Side-chain changes in an antibody designed against a Bradyrhizobium DUF6894 protein

An arginine in a long loop marked the site chosen on the target, a DUF6894 domain-containing protein from Bradyrhizobium. In the starting model, both chains of the binder, an antibody Fv, converged on this residue, and the interface spread over the adjoining strands and a helix. All structures and effects on binding described here were computed rather than measured.

Target sequence: MQTFYFDRKDGVPIRDRIGKQFSSDAEAIEYSKTLAAHFRKEAPAEPDLAIVVVSESGREIHREPVHPAAIS

Starting design: VH: QVQLVQSGAEVKKPGSSVKVSCKASGGTLNGYAVNWVRQAPGQGLEWMGGIVPNYGKTNYAQKFQGRVTITADKSTSTAYMELSSLRSEDTAVYYCARVDVETRDYDKGEYVWGQGTTVTVSS VL: QSVLTQPPSASGTPGQRVTISCSGSSSDIIQGEYNWYQQLPGTAPKLLIYDFNKRPSGVPDRFSGSKSGTSASLAISGLQSEDEADYYCAALDYLRLKTVFGGGIKLTVL

This is the structural model for those sequences.
């Protein structure tokens, strides 16, 4: 089990200080998609908002956009 | 040692506005969120809204949406809360508090409240 | 809207261990921190416990926190007369930039 952090980023980061434990990077990345989907419903006016997955060592492993680009 | 120093007590008439200031002394608001919380006499704590000064992002409790405006001046390390269309039930002590949002430090000794500002709304 | 429920009052005698609770809905809090604040009469609130069970510097170890799901508990061991205060739980949702307070609990030391 390793702790991962889920920062909110829209230009300036807001750091997750709590974190959540997962056994793999893939599980943490999947959780970031769940967070993004939930936040998408509740924060529609923030087009550049992303959830940044950060490992326990401080390394960014994934960036999940809350509002993916529109499909034309 | 950081202190949040708030502006002095105010007596207001119904229908007017009040603007309370909150200055970080011995520290900064950069890297923090500032929350505004009020407490009516004999009542509990009630969150009004907050701001992240570096971000300019605000969020307001639904109860106060349309009447509250929260701003910050990073250059003076001061946050402001303005409440309009005052009513007698807005009589309360108004607190500011800051919370670190840019680090992952679990020791929250820097979780700081202002001293409170009493606002009395009476005719 | 998230709601944190606390009993309105509790009491204990000096030396006793008292546990007070705070419960909320797990569906309303996605990524947040549960804190406890102590408010002595006539003063601003003071952070007592953060992130369910962590103590800031200067808070005595007779104050402890715990969690179960979205519920939190504050325990005060070796109860002292100066512990008579109001105690608030709060949930801080950093992703929504939102804070929810419980209704508060008045602790009386008999």
């Amino acid at each position: 089990m390793q702790t991962f952090y889920f920062d909110r980023k829209d230009g300036v980061p807001i750091r997750d200080r709590i974190g959540k434990q997962f056994s793999s990077d893939a599980e943490a990345i999947e959780y970031s998609k769940t967070l993004a989907a939930h936040f998408r419903k509740e924060a529609p006016a923030e087009p550049d908002l992303a959830i940044v997955v950060v490992s326990e060592s401080g390394r960014e492993i994934h960036r999940e956009p809350v509002h993916p680009a529109a499909i034309s | 040692q950081v202190q949040l120093v708030q502006s002095g007590a105010e007596v207001k008439k119904p229908g007017s506005s009040v603007k309370v200031s909150c200055k970080a002394s011995g520290g900064t608001l950069n890297g923090y969120a500032v929350n505004w919380v009020r407490q009516a006499p004999g009542q509990g704590l009630e969150w009004m809204g907050g701001i992240v000064p570096n971000y300019g992002k605000t969020n307001y409790a639904q109860k106060f949406q349309g009447r509250v405006t929260i701003t910050a001046d990073k250059s003076t390390s001061t946050a402001y809360m303005e409440l309009s269309s005052l009513r007698s039930e807005d009589t309360a002590v108004y607190y500011c508090a800051r919370v670190d949002v840019e680090t992952r430090d679990y020791d929250k000794g820097e979780y700081v409240w202002g001293q409170g500002t009493t606002v009395t709304v009476s005719s | 809207q998230s709601v944190l429920t606390q009993p309105p009052s509790a009491s204990g005698t000096p030396g006793q261990r008292v546990t007070i609770s705070c419960s909320g809905s797990s569906s309303d809090i996605i990524q947040g921190e549960y804190n406890w604040y102590q408010q002595l009469p006539g003063t601003a609130p003071k952070l007592l416990i953060y992130d369910f069970n962590k103590r800031p510097s200067g808070v005595p170890d007779r104050f402890s926190g715990s969690k179960s799901g979205t519920s939190a508990s504050l325990a005060i061991s070796g109860l002292q007369s100066e512990d008579e205060a109001d105690y608030y739980c709060a949930a801080l949702d950093y992703l929504r930039l939102k804070t929810v307070f419980g209704g508060g609990i008045k602790l009386t030391v008999l």

Heavy-chain residues carry the prefix H:, light-chain residues L:, and target residues none; numbering is sequential along each chain rather than by an antibody scheme. Each round began from the best design so far, called the baseline.

Round 1 made the change H:Y106P in CDR-H3, where the tyrosine had rested against R17 and hydrogen-bonded to the backbone of R17 and I18. The predicted consequence was improved binding, and the variant became the baseline. The proline made no lasting target contact, but H:K57 gained a salt bridge to D10 and L:Q31 reached L35. Proline restricts the backbone and may have favored a useful loop shape, although the local contacts did not explain the gain.

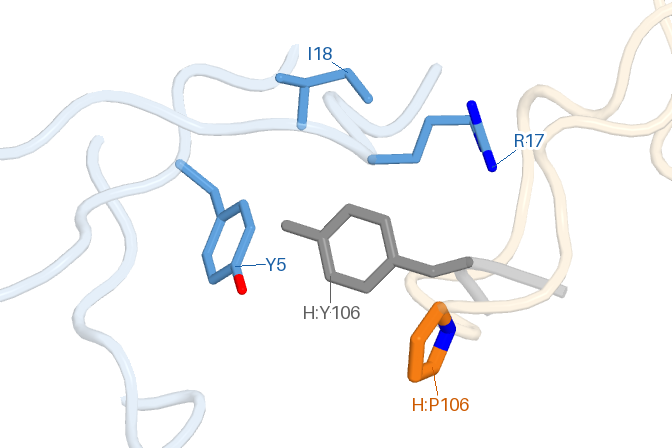
H:Y106P beside Y5, R17 and I18, with the old side chain in gray, the new one in orange and target residues in blue. Dashes in these pictures mark polar contacts in a single prediction; the text goes by what most predictions agree on, which may be fewer bonds.

Round 2 paired H:D100S in CDR-H3 with L:G32A in CDR-L1; in the baseline, the old residues only grazed R17 and I18, respectively. Introducing the pair increased predicted affinity, and both were kept. H:S100 made a backbone hydrogen bond to R17, while the alanine remained marginal. H:Y111 also bonded to R17 and L:I30 met L35, although the bridge from H:K57 to D10 lapsed. Neither change could be credited alone, but R17 apparently did not need an acid at H:100.

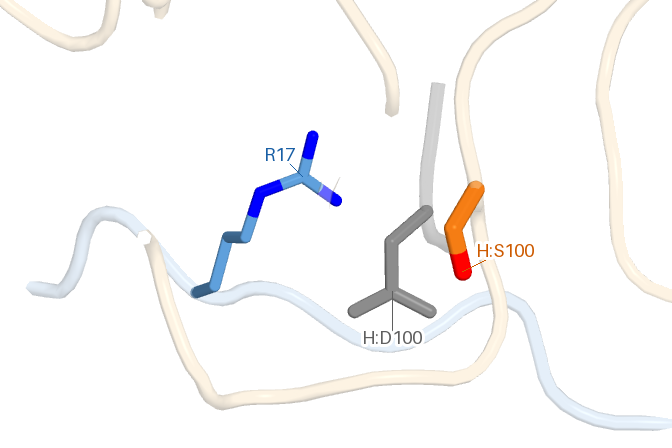
H:D100S with target residue R17.

Round 3 tested L:Q31F in CDR-L1, replacing a glutamine that hydrogen-bonded to D16 and Y31. In brief, the prediction was far worse, and the baseline stood. The phenylalanine lay against F6, Y31 and L35, while L:E33 lost I18 and H:Y111 lost R17. The new hydrophobic contact probably could not compensate for depriving polar target groups of their partner.

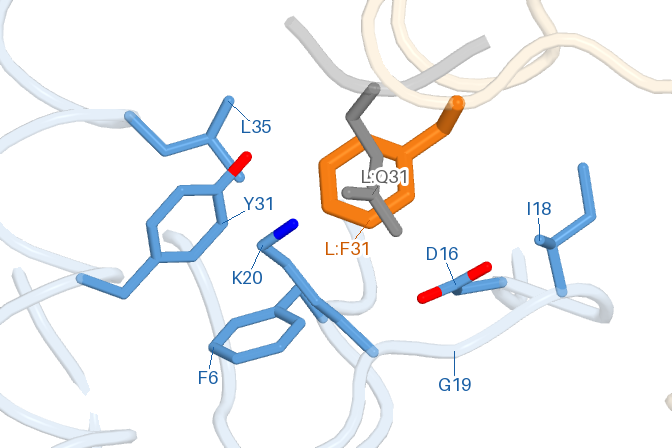
L:Q31F among F6, D16, I18, Y31 and L35.

Round 4 combined H:R104Q and H:Y111E in CDR-H3 with L:L95D in CDR-L3. The arginine had formed a salt bridge with D7 and lain against Y5, R15 and V54; the tyrosine had bonded to R17; the leucine had nestled among R8, L35, F39 and I51. What followed was a steep decline in predicted binding, and the set was discarded. The binder could not be placed reliably, so no new contacts could be read. Losing the salt bridge and putting a carboxylate into a largely hydrophobic pocket were both plausible causes.

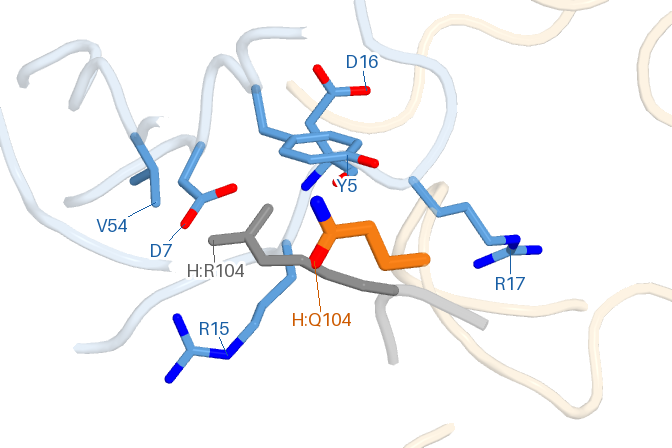
H:R104Q, with the variant laid onto the earlier design's pose, near Y5, D7, R15 and V54.

Round 5 brought H:G31N in CDR-H1 together with L:K98R and L:T99S in CDR-L3. Of the old residues, only the lysine had a stable contact, a salt bridge to E42. The computed effect was better binding, and all three entered the baseline. L:R98 kept the bridge, and the other two still made no regular contact. Nearby, L:Y94 left R17 to lie against I14 and hydrogen-bond to D16 and the F6 backbone. This resettling of CDR-L3 may have supplied the gain, though no single change was isolated.

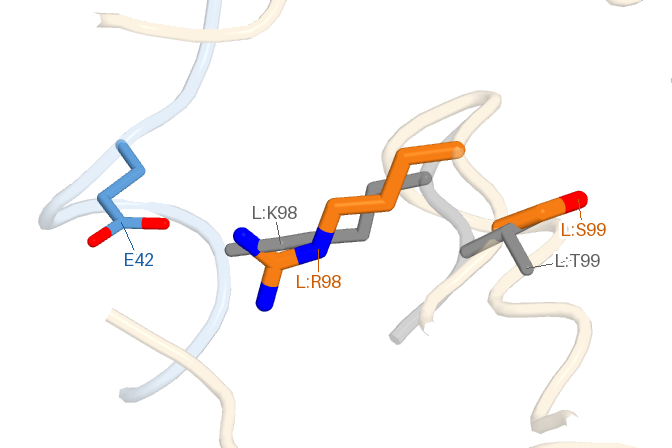
L:K98R and L:T99S with target residue E42.

Round 6 comprised H:E102N in CDR-H3 and L:R96Q and L:R98K in CDR-L3. The glutamate had made a backbone hydrogen bond to R15, both arginines had paired with E42, and L:R96 had also engaged H38 and F39. Introducing these changes decreased predicted affinity, so none was retained. H:N102 bonded to R15 and L:Q96 still reached H38 and F39, but neither light-chain position now bridged to E42. Lost charge pairing with the helix was a likely, though unisolated, cause.

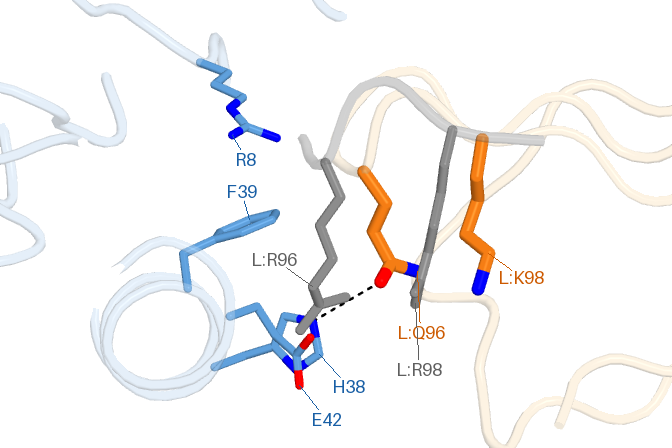
L:R96Q and L:R98K near R8, H38, F39 and E42.

Round 7 applied H:P106Y, restoring the original tyrosine where the proline only brushed R17. In a word, the prediction was neutral, and proline stayed. The ring again rested on R17, while H:T103 and H:Y111 lost their contacts with it, so gains and losses may have cancelled. The earlier advantage of proline seemed to depend on the surrounding sequence.

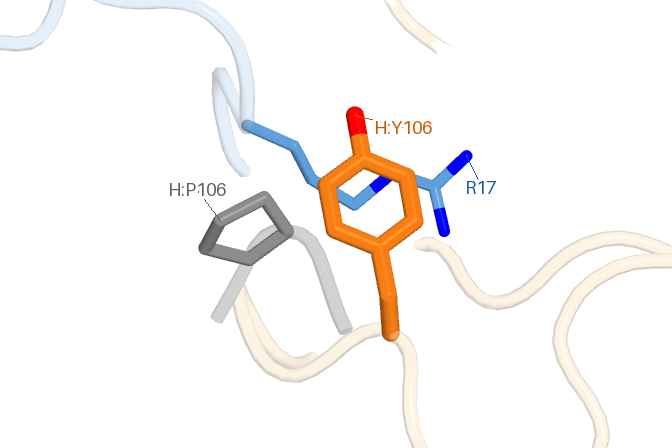
H:P106Y beside R17, with the old binder laid onto the new pose.

Round 8 examined H:R104G, removing the side chain that paired with D7 and covered Y5 and V54 on the target's strands. The result was a decline in predicted binding, and the change was dropped. Glycine made no stable contact, and H:V101 and H:E102 lost their backbone hydrogen bonds to R15. The arginine thus appeared both to grip the strands and to steady the adjacent stretch of CDR-H3.

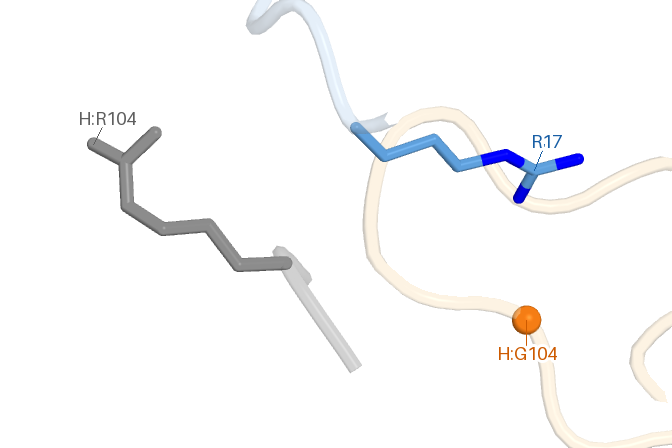
H:R104G with R17, the old binder laid onto the new pose.

Round 9 joined L:I30Q in CDR-L1 to L:Y94Q in CDR-L3. The isoleucine had leaned on L35 and H38, while the tyrosine had lain across I14, D16 and I18, bonding to D16 and the F6 backbone. The modelled consequence was much weaker binding, and the baseline was unchanged. L:Q30 only skimmed I18, and L:Q94 scarcely reached I14 and R17. Flexible amides were probably poor substitutes on these partly nonpolar surfaces, though their shares of the loss could not be separated.

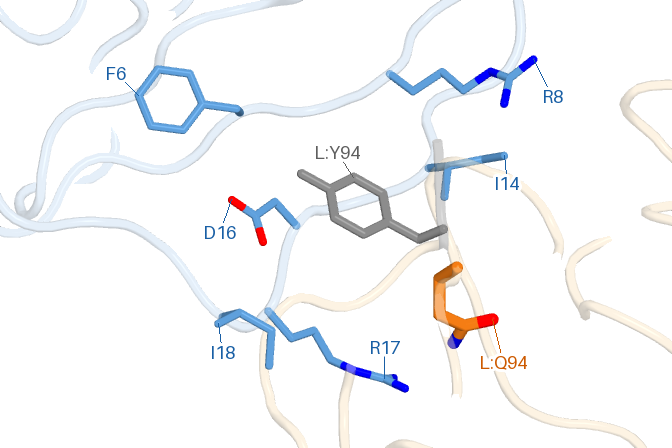
L:Y94Q among F6, I14, D16, R17 and I18.

Round 10 made H:T103D in CDR-H3, where the threonine sat against R17. Introducing the aspartate left predicted affinity essentially unchanged, and it was not adopted. It made only glancing contact with R17 and formed no salt bridge. An opposite charge nearby presumably offered little without the geometry to pair.

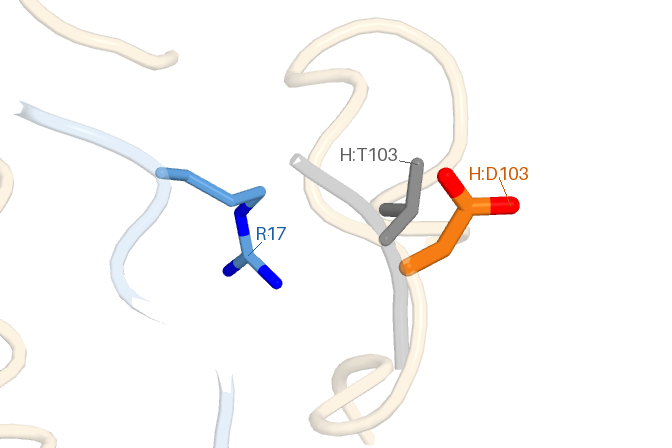
H:T103D with target residue R17.

Round 11 tested L:Y94N alone, at the tyrosine that contacted F6, I14, D16 and I18. Put briefly, predicted binding was far worse, and the tyrosine remained. Asparagine retained only faint contact with I14 and R17, and new contacts from L:L95 to I14 and D16 did not make up the loss. This isolated the importance of L:Y94, whose ring probably filled the space while holding its hydroxyl within reach of polar partners.

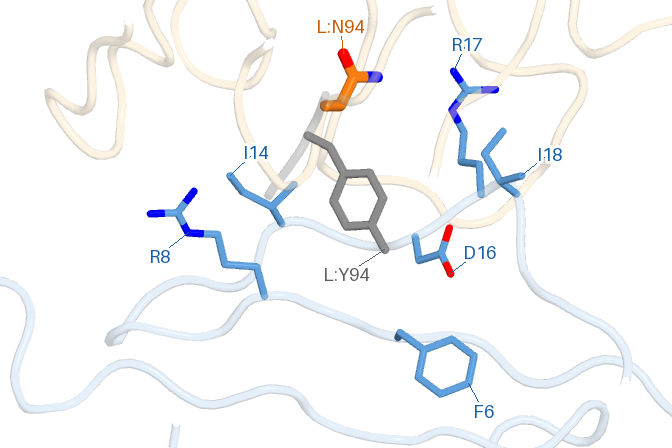
L:Y94N near F6, R8, I14, D16, R17 and I18.

Round 12 combined H:G109E in CDR-H3 with L:L95I and L:L97F in CDR-L3. The glycine had grazed R17, L:L95 had fitted against R8, L35 and F39, and L:L97 against R8 and I14. What emerged was a large fall in predicted binding, and the set was rejected. The glutamate found no lasting partner. Isoleucine kept L35, F39 and its backbone bond to R8 but no longer lay against that arginine, while phenylalanine lost I14 and hardly met R8. Shape may therefore have mattered as well as hydrophobicity, although the glutamate could have contributed.

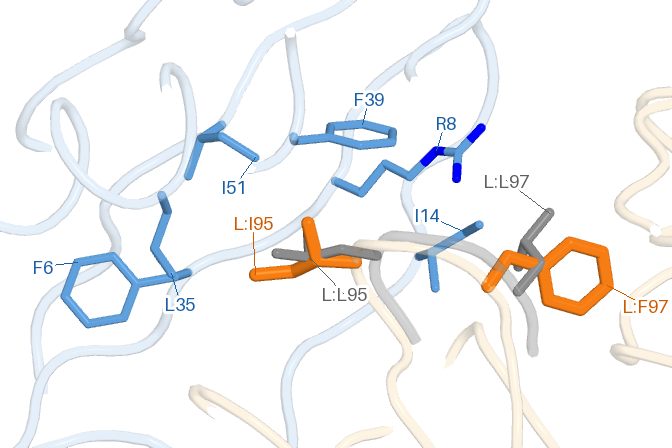
L:L95I and L:L97F among F6, R8, I14, L35, F39 and I51.

Round 13 grouped H:R104Q, L:D28N and L:Y94V. The arginine had held Y5, D7 and V54, the CDR-L1 aspartate had brushed H38, and the tyrosine had spanned F6, I14, D16 and I18. The computed consequence was far poorer binding, and nothing was carried forward. No dependable arrangement of the complex was obtained. Simultaneous loss of the arginine and tyrosine, each costly to replace alone, was the simplest explanation.

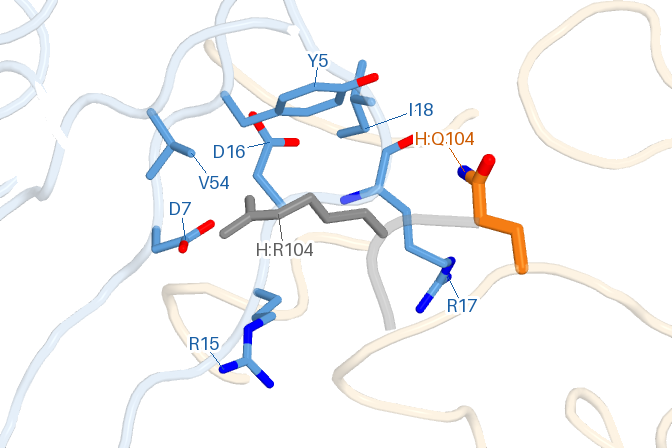
H:R104Q, with the variant laid onto the earlier design's pose, beside Y5, D7, R15, D16 and V54.

Round 14 tried H:P106L, L:I30N and L:L97W. The proline had been marginal to R17, the isoleucine had contacted Y31, L35 and H38, and the leucine R8 and I14. Introducing the three lowered predicted affinity, and the baseline held. H:L106 settled against R17, but the asparagine had no stable contact and the tryptophan only skimmed R8. The light-chain losses probably outweighed anything gained at R17.

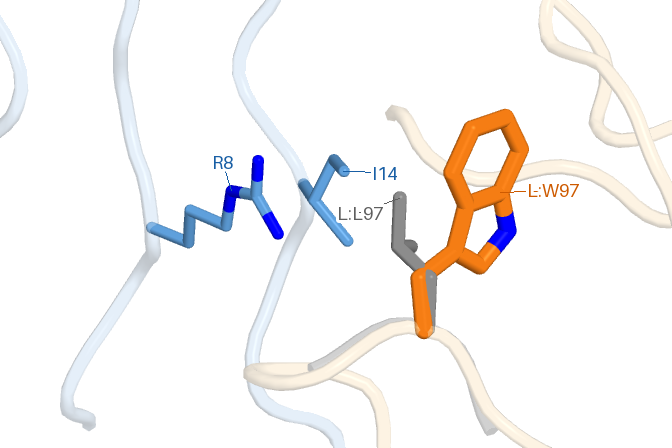
L:L97W with target residues R8 and I14.

Round 15 made H:R104E, reversing the charge of the residue that bridged to D7 and lay on Y5 and V54, close to the like-charged R15. The prediction, in short, was far worse, and arginine was kept. Glutamate made no persistent contact, even with R15. Repulsion from D7 would explain why an acid fared worse here than glycine had.

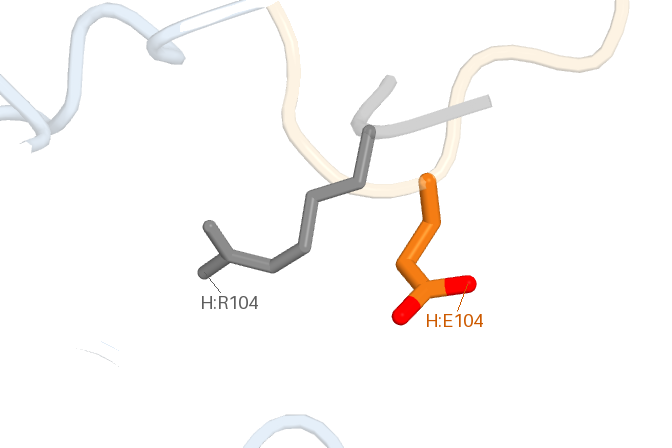
H:R104E, with the old binder laid onto the new pose and no target residue close enough to be drawn.

Round 16 turned to CDR-H2 with H:K57H; in this baseline the lysine formed salt bridges to D10 and E46. The change yielded a sharp decline in predicted binding and was set aside. Histidine instead rested on R8 and hydrogen-bonded to it. Being shorter and mostly uncharged, it was probably unable to serve the acidic loop residues as lysine had.

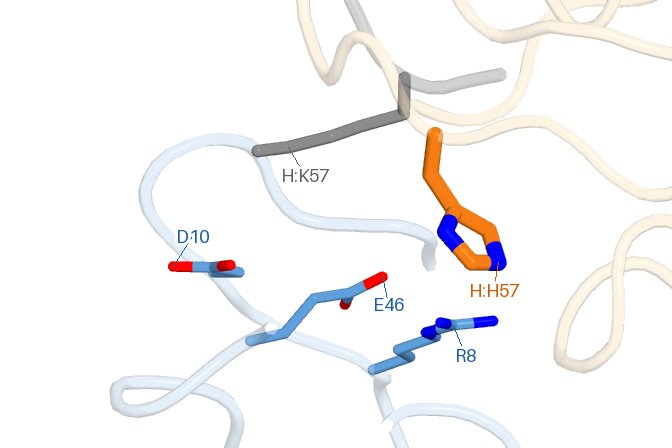
H:K57H near R8, D10 and E46.

Round 17 coupled H:V99Q in CDR-H3, where the valine lightly touched R17, with L:Y94A, at the tyrosine engaging F6, I14, D16 and I18. The predicted effect was much weaker binding, and neither change was kept. The glutamine stayed peripheral to R17, and alanine only grazed I14. Removal of the ring was the likelier cause, given round 11, though a cost from H:V99Q was not excluded.

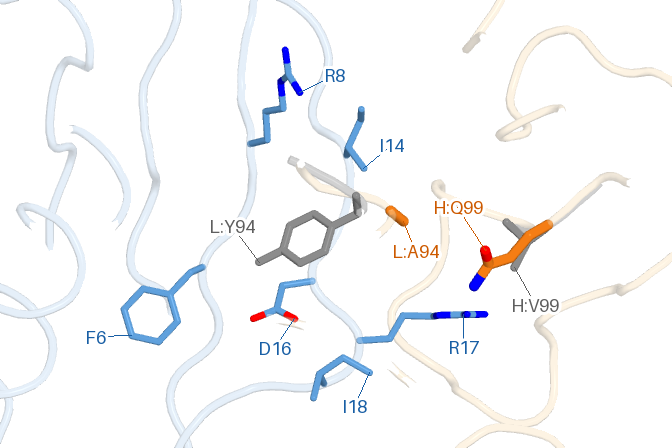
L:Y94A and H:V99Q among F6, I14, D16, R17 and I18.

The best design overall was therefore the baseline set in round 5, carrying H:G31N, H:D100S, H:Y106P, L:G32A, L:K98R and L:T99S. It was predicted to bind far better than the start, with a confidently modelled interface.

Final design: VH: QVQLVQSGAEVKKPGSSVKVSCKASGGTLNNYAVNWVRQAPGQGLEWMGGIVPNYGKTNYAQKFQGRVTITADKSTSTAYMELSSLRSEDTAVYYCARVSVETRDPDKGEYVWGQGTTVTVSS VL: QSVLTQPPSASGTPGQRVTISCSGSSSDIIQAEYNWYQQLPGTAPKLLIYDFNKRPSGVPDRFSGSKSGTSASLAISGLQSEDEADYYCAALDYLRLRSVFGGGIKLTVL

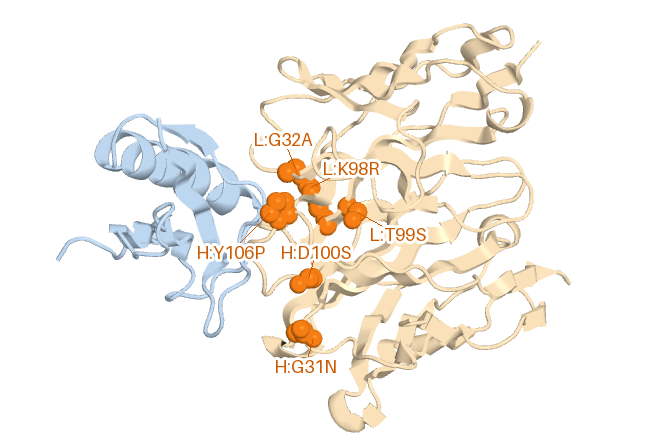
The final complex, with the target in pale blue, the binder in pale orange and side chains that differ from the start as orange spheres.

Taken together, the predictions favored a binder with tyrosine at L:94 against I14, D16 and I18, arginine at H:104 facing D7, Y5 and V54, lysine at H:57 between D10 and E46, and a hydrogen-bonding glutamine at L:31 for D16 and Y31. Each preference was supported by a change made alone. Combined changes suggested, less firmly, leucines at L:95 and L:97 around R8, I14, L35 and F39, isoleucine at L:30 on the helix, and arginines at L:96 and L:98 for E42. R17 was held by L:E33 and CDR-H3, and an extra acid or ring beside it brought no predicted benefit. The predictions disfavored shrinking L:Y94, removing or reversing the positive charges that faced target acids, and trading the hydrogen bonds of L:Q31 for hydrophobic bulk. The gains came from changes that left those central side chains in place and adjusted the loops around them.